# Fitting a nanobody to a bacterial carrier domain

How does a binder cover an oily patch while satisfying the polar groups around it? That is the problem posed by this site on a bacterial carrier domain-containing protein. Its helices present leucine, isoleucine and valine, while the neighboring loops offer charged side chains and backbone groups that need water or another hydrogen-bonding partner.

Target sequence: MQNAETANSELFKDVVQLIVEAVNLRGVDASTLTPETSLREGGLELDSIDILEIVVTIEHRYGVKIANAEDGKKHFRNLGSIAEFVRQHRVQP

Starting nanobody: QVQLVESGGGSVQAGGSLRLSCAASGSDLEDLMVGWFRQAPGKEREGVAALIEWADIRYYADSVKGRFTVSLDNAKNTVYLQMNSLKPEDTALYYCAASSDYSALLLGVSYYDYWGQGTQVTVSA

This is the structural model for those sequences.
Amino acid sequence: MQNAETANSELFKDVVQLIVEAVNLRGVDASTLTPETSLREGGLELDSIDILEIVVTIEHRYGVKIANAEDGKKHFRNLGSIAEFVRQHRVQP
Amino acid sequence: QVQLVESGGGSVQAGGSLRLSCAASGSDLEDLMVGWFRQAPGKEREGVAALIEWADIRYYADSVKGRFTVSLDNAKNTVYLQMNSLKPEDTALYYCAASSDYSALLLGVSYYDYWGQGTQVTVSA
């Protein structure tokens, strides 16, 4: 039986796995990635095209949409902010 | 609901420069995927440059890399295409385009919903 904290932990793992696959992060052990891991400098050091690939992939997988620049900047900062965006906005299965 | 108006086209000799402008109304360009396209006589419309401001994306077709620069002025809601080292093969009708949906295929004509009327650029040898 799934509770909210277990569901959130599984969602974070799903989001991380999706990102690792979408941008082909070689040499990164997914178990070392945390909600605080930045997408850019100091973290995964992804370029802007990689981040766009993540945006489009997240939008398609979870049925969510980045509606404006503010949301893009806010939600696509680190792994935790992406997972939280998905949790709050996805179409419930 | 988004209206786009290009300007700044004209005639120039090879090696010269032009700056195209695209002023928008109806939505803020900083929220959109923005593209520059061109169509030479008898050819298909092709992508030249694309911008997604919040993602810091400036993407260019190989034929224009190093010569063209796309930028956005948020205060004027206007995107620019600075074209340097122009060649006769750059002669075309240039269009500004925008989309409220993002795509990794940044130069794909079919991914853009809003289009301007175009501005002519003519580069003589």

All structures and outcomes here are computed predictions, with no experiment behind them. Numbering runs sequentially along each chain and follows no antibody scheme. Every replacement is made in the nanobody, and each candidate is compared with the template, the best design so far.

## The binding loops and their footing

What happens with Asp31Thr in CDR1 and Ser103Trp in CDR3 together? The candidate ranks far worse, with no reliable bound arrangement. In the template, Asp31 rests against target Asn68 and hydrogen-bonds to the backbone of target Ala69, while Ser103 only grazes target Leu52 and Val56. Threonine might miss that bond, or tryptophan might crowd the helix; the pair cannot tell us which.

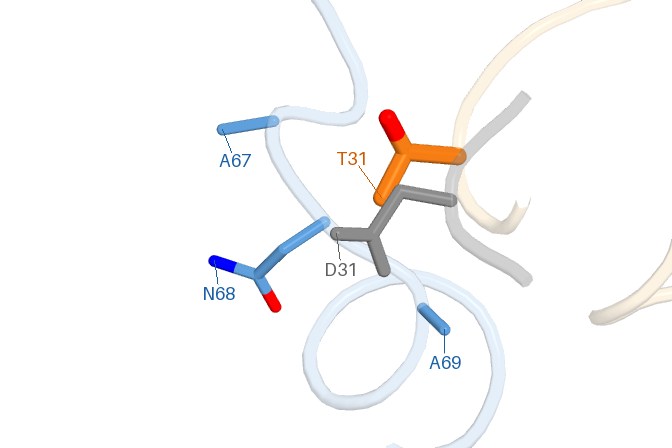
Asp31Thr near target Ala67, Asn68 and Ala69, with the old side chain gray, the new one orange and target residues blue. Each close-up shows one of several predicted models, with close polar atoms joined by dashes; the text goes by what most predictions agree on, which may be fewer bonds.

What does Leu106Gly do in CDR3? It ranks far worse. Leu106 lies against target Leu52, and without its side chain the nanobody finds no convincing placement. Glycine probably uncovers hydrophobic surface and may also loosen the loop.

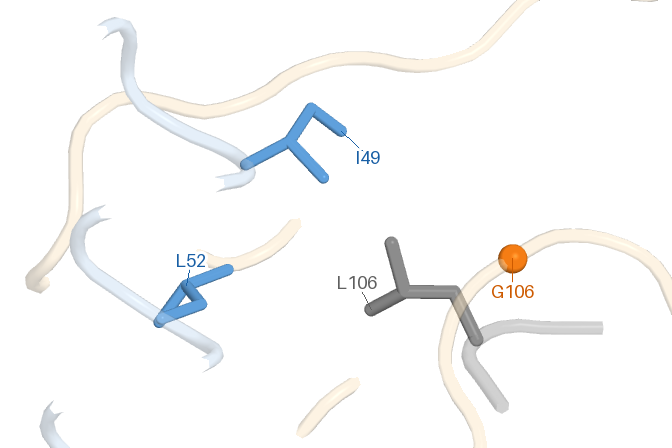
Leu106Gly beside target Ile49 and Leu52.

Suppose Asp31Thr is paired with Ala55Tyr in CDR2? The ranking is far worse, and the binding geometry becomes uncertain. Besides Asp31's contacts, the template has hydrogen bonds from the backbone of Ala55 to target Arg40 and Ser48. A large ring could disturb these, but threonine could equally be responsible.

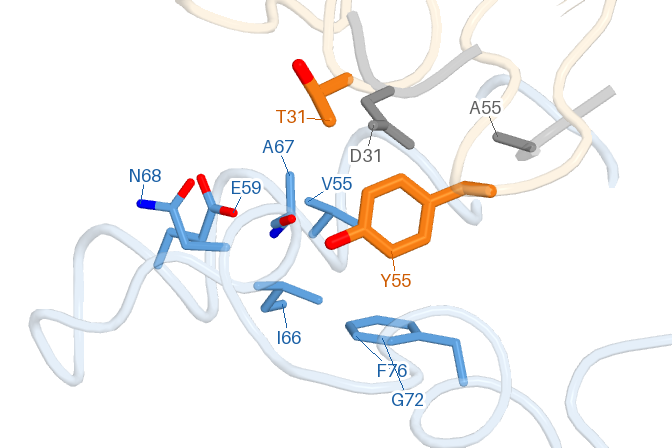
Ala55Tyr/Asp31Thr among target residues including Val55, Glu59, Asn68 and Phe76.

How does Asp31Leu/Tyr102Trp fare? It ranks worse. Leu31 touches target Asn68 and Ala69 but cannot make aspartate's hydrogen bond. In CDR3, Trp102 gives up tyrosine's contact with target Ile66 for target Leu52 and Val56, and hydrogen-bonds to target Glu59. Nanobody Glu30 and Trp54 pick up target Ala69 and Ile66 respectively, while nanobody Asp56 loses its backbone bond to target Ser48. The lost bonds may outweigh the new contacts, though neither replacement can be blamed individually.

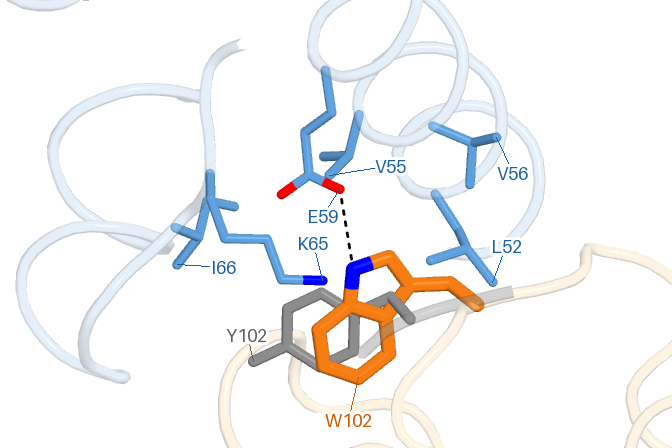
Tyr102Trp with target Leu52, Val56, Glu59 and Ile66.

And Ala104Gly, which removes a methyl group from CDR3? This ranks far worse, yielding no trustworthy complex. Ala104 only brushes target Leu52, Glu53 and Val56, so its contacts hardly explain the drop. Glycine's extra backbone freedom may unsettle the loop.

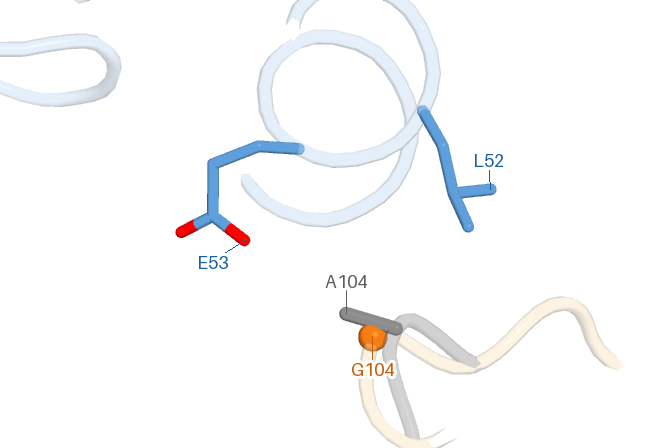
Ala104Gly near target Leu52 and Glu53.

What comes of Ile57Leu in CDR2 with Ser100Arg in CDR3? The candidate ranks better and becomes the template. Leu57 keeps isoleucine's contacts with target Ser48 and Leu52 and adds target Ile49, perhaps because it branches farther from the backbone. Arg100 makes the same backbone hydrogen bond to target Lys65 that serine did, and nanobody Glu30 now meets target Ala69. Improved packing is plausible, but the credit belongs to the pair.

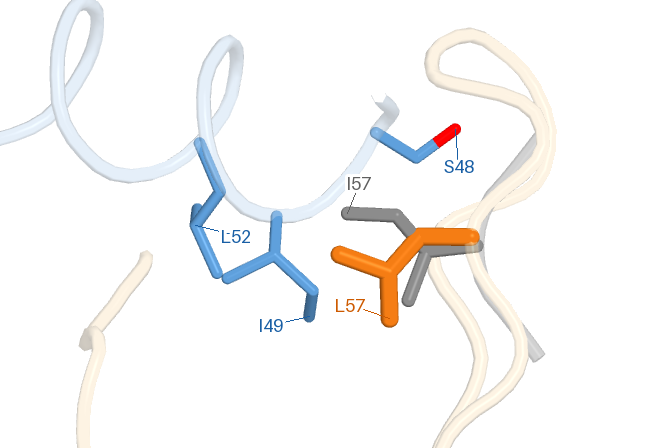
Ile57Leu against target Ser48, Ile49 and Leu52.

## Along the target's helix and adjoining loop

What if Asp31Glu lengthens the side chain but keeps its charge? The result ranks far worse, with no dependable docking. Charge alone is evidently insufficient. The extra methylene may misplace the carboxylate that hydrogen-bonds to the backbone of target Ala69.

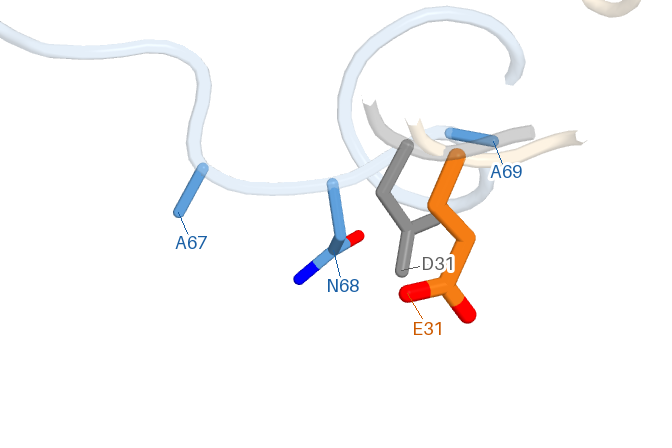
Asp31Glu near target Ala67, Asn68 and Ala69.

Does Ser103Asn make a difference? The ranking is about the same, so serine stays. Either side chain makes only glancing contact with target Leu52 and Val56, suggesting that a modest polar residue has little to do here.

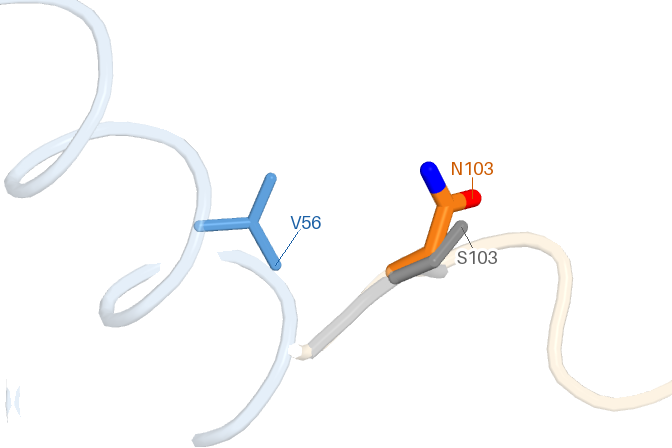
Ser103Asn beside target Val56.

How does Leu106Gly behave in this template? It ranks far worse here too, again without a credible bound structure. The replacements at 57 and 100 apparently cannot make up for stripping away a leucine that covers target Leu52.

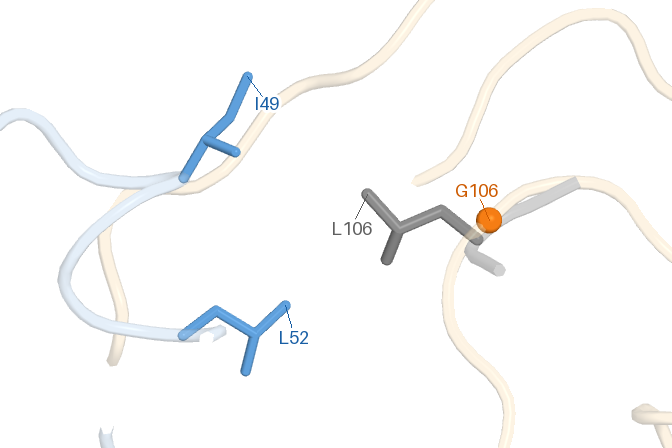
Leu106Gly with target Ile49 and Leu52.

What about Glu30Trp in CDR1? Far worse is how it ranks. Glu30 leans on target Ala69, whereas the tryptophan version cannot be placed with confidence. A rigid indole may fit poorly where a flexible, water-loving side chain sits.

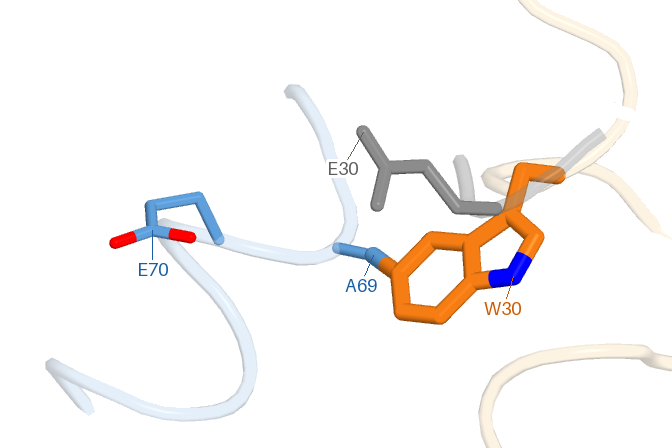
Glu30Trp near target Ala69 and Glu70.

What does a ring do in Leu57Phe? The candidate ranks far worse and has no well-defined binding mode. Phenylalanine is hydrophobic too, but its flat ring may not suit the surface that leucine fits across target Ser48, Ile49 and Leu52.

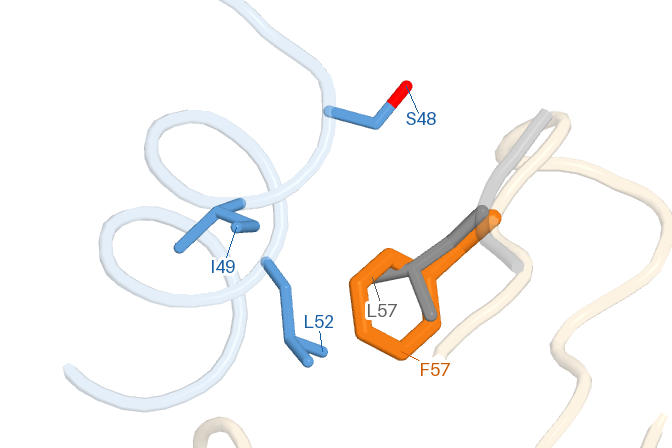
Leu57Phe beside target Ser48, Ile49 and Leu52.

How about Asp31Asn, which keeps the shape and drops the charge? It ranks worse. Asn31 still touches target Asn68 and bonds to the backbone of target Ala69, so the contacts do not explain the decline. An amide may simply accept this particular bond less well than a carboxylate.

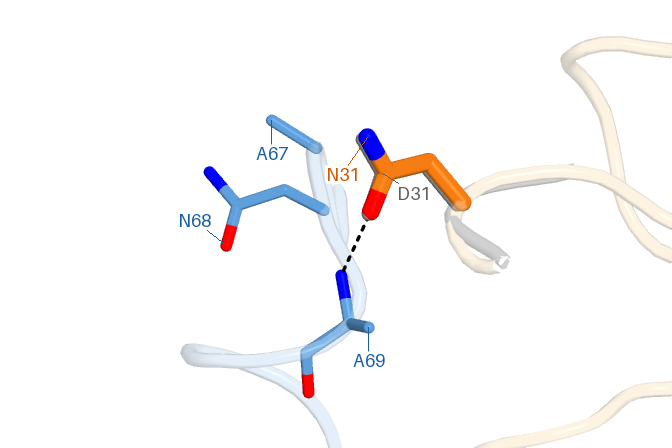
Asp31Asn with target Ala67, Asn68 and Ala69.

## CDR3 and the CDR2 face

What follows from Gly108Ser in CDR3? It ranks better, and the template takes on the serine. Neither residue has a lasting contact with the target, so any benefit is presumably indirect. Serine restricts the backbone more than glycine and might steady the loop that carries Leu106.

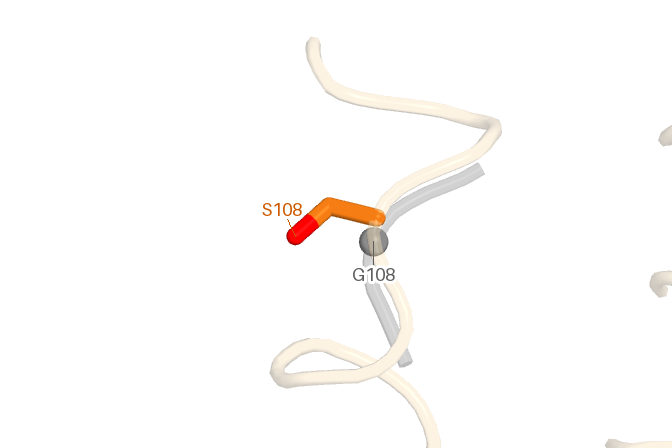
Gly108Ser, with no target residue close enough to be drawn.

With that serine present, where does Leu57Phe land? Once more it ranks far worse. Leucine's fit against target Ser48, Ile49 and Leu52 gives way to an unresolved placement, which strengthens the suspicion of a local shape mismatch.

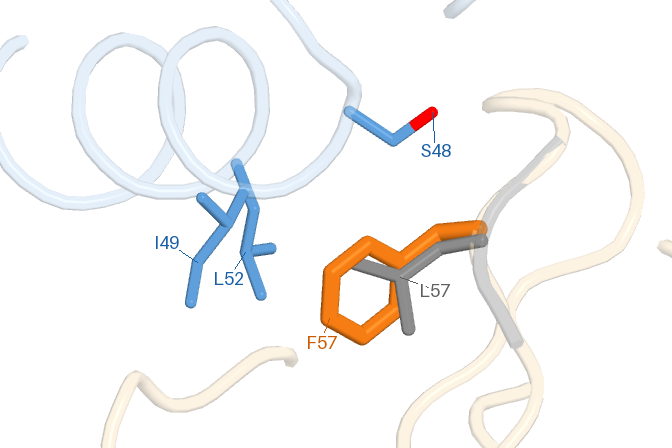
Leu57Phe near target Ser48, Ile49 and Leu52.

What happens when Ala55Leu enlarges a CDR2 side chain? The candidate ranks better and is carried forward as the template. The backbone at 55 keeps its hydrogen bond to target Arg40 and loses the one to target Ser48, while the new side chain settles against target Ile51 and Leu52. Next door, nanobody Trp54 gains contact with target Phe76. Burying this nonpolar surface seems to more than repay the lost bond.

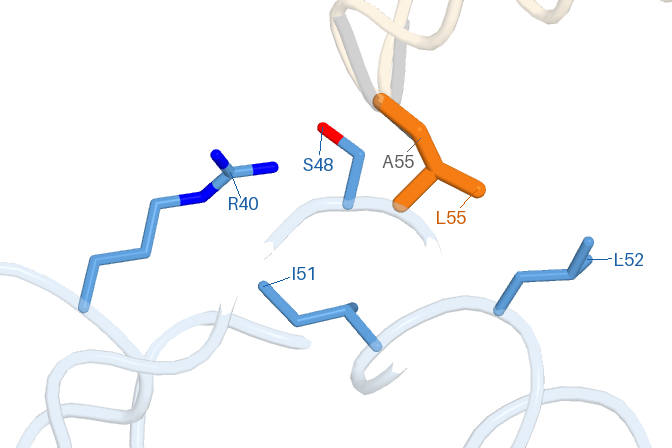
Ala55Leu among target Arg40, Ser48, Ile51 and Leu52.

## Polar and nonpolar contacts around the site

What does Asp31Tyr bring? It ranks about the same, and aspartate remains. Tyr31 hydrogen-bonds to the backbone of target Ile66 instead of Ala69 and lies along the target from Ile66 through Ala69. Nanobody Glu30 gains a salt bridge to target Lys73, and nanobody Tyr102 shifts from target Ile66 to Val55. Position 31 therefore need not be small or charged, perhaps because a new bond and broader packing can compensate.

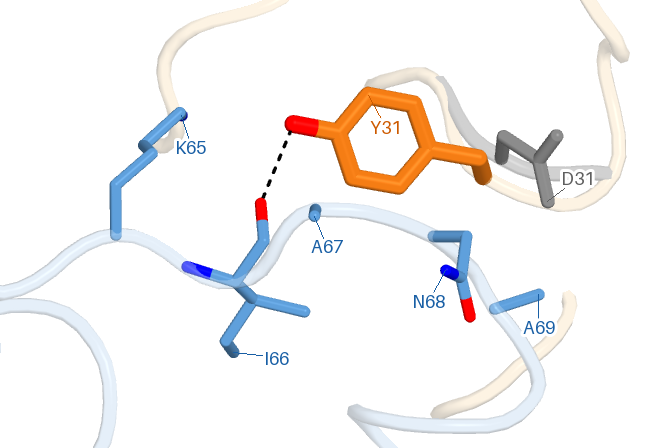
Asp31Tyr along target Ile66, Ala67, Asn68 and Ala69.

And Asp101Tyr in CDR3? The ranking is essentially unchanged, so the template keeps aspartate. Its salt bridge to target Lys65 is traded for a ring resting against that lysine. Surface salt bridges compete with water, which may be why packing serves about as well.

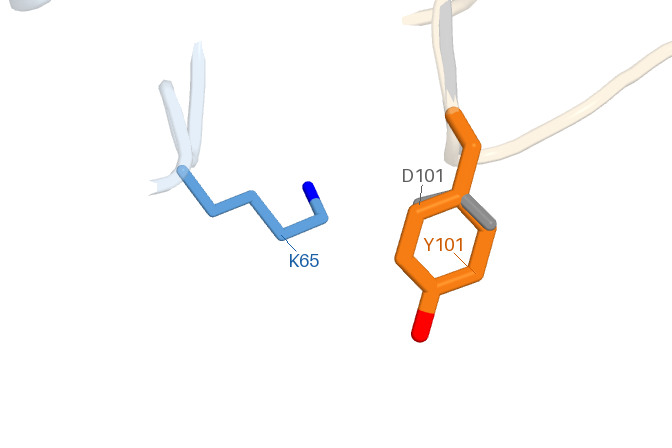
Asp101Tyr beside target Lys65.

Where does Leu57Tyr leave the design? It ranks worse. Tyr57 still meets target Ser48, Ile49 and Leu52, but other contacts disappear: nanobody Trp54 leaves target Phe76, nanobody Leu106 leaves target Leu52, and the backbone of nanobody Leu55 loses target Arg40. The ring seems to fit only by displacing its neighbors, consistent with phenylalanine's difficulty here.

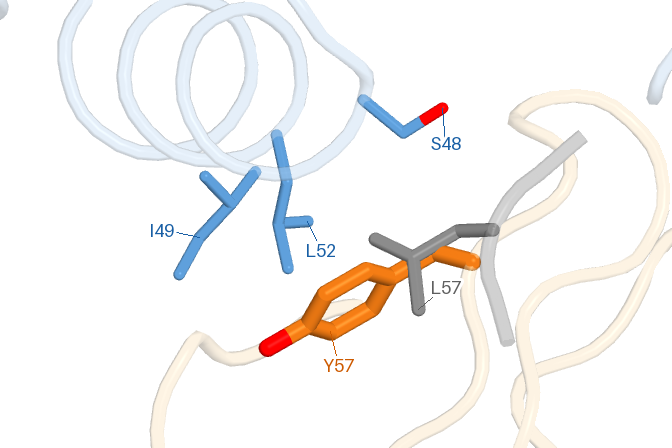
Leu57Tyr against target Ser48, Ile49 and Leu52.

What results from Asp31Asn/Leu55Gln? The pair ranks far worse. Asn31 preserves aspartate's contacts. Gln55 keeps the backbone bond to target Arg40, regains the one to target Ser48, and both touches target Leu52 and bonds to its backbone, but it loses target Ile51. Putting an amide on an oily patch may cost more than those bonds return. Asp31Asn alone ranks worse in an earlier template, however, so glutamine cannot take all the blame.

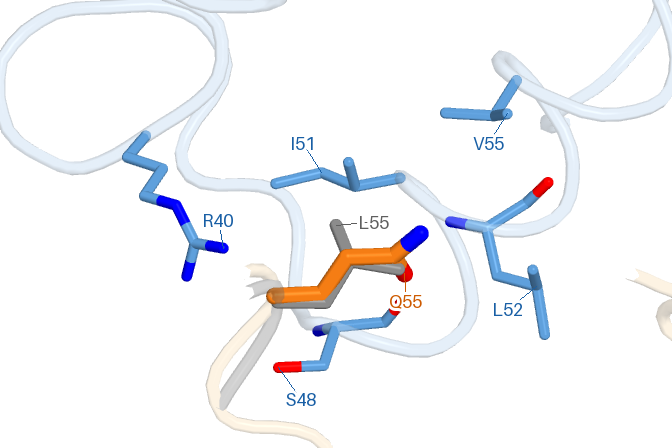
Leu55Gln among target Arg40, Ser48, Ile51, Leu52 and Val55.

## What this target wants

The best design carries Ala55Leu/Ile57Leu/Ser100Arg/Gly108Ser. It ranks far better than the starting nanobody, and its interface is predicted with confidence.

Its sequence: QVQLVESGGGSVQAGGSLRLSCAASGSDLEDLMVGWFRQAPGKEREGVAALIEWLDLRYYADSVKGRFTVSLDNAKNTVYLQMNSLKPEDTALYYCAASRDYSALLLSVSYYDYWGQGTQVTVSA

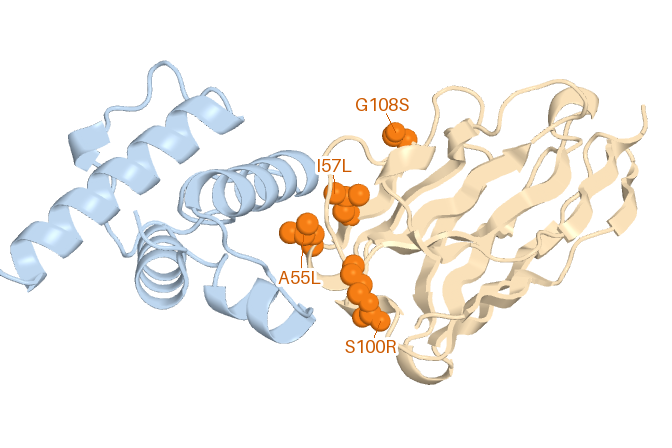
The whole final complex, with the target pale blue, the nanobody pale orange and side chains that differ from the start as orange spheres.

The predictions favor aliphatic side chains gathered around target Leu52: the nanobody's Ile52, Leu55, Leu57 and Leu106. Leu55 also reaches target Ile51, and Leu57 reaches target Ile49. Beside them, nanobody Trp54 spans target Val55, Ile66, Ala69, Gly72, Lys73 and Phe76, and nanobody Tyr102 covers target Ile66. Neither Ile52 nor Trp54 is varied in these candidates, so their importance is inferred from contacts.

Around that core, the predictions favor a nanobody residue at 31 that bonds well to the target's backbone, either aspartate or tyrosine, with glutamate kept at 30. The nanobody's backbone at 55 and 100 holds target Arg40 and Lys65, while position 101 can meet that lysine with a charge or a ring. Serine is preferred to glycine at 108, despite making no steady contact.

The predictions argue against glycine at nanobody positions 104 and 106, aromatic rings at 57, tryptophan at 30, and glutamate or asparagine at 31. Threonine or leucine at 31, tyrosine or glutamine at 55, and tryptophan at 102 or 103 are suspect, but appear only in paired replacements.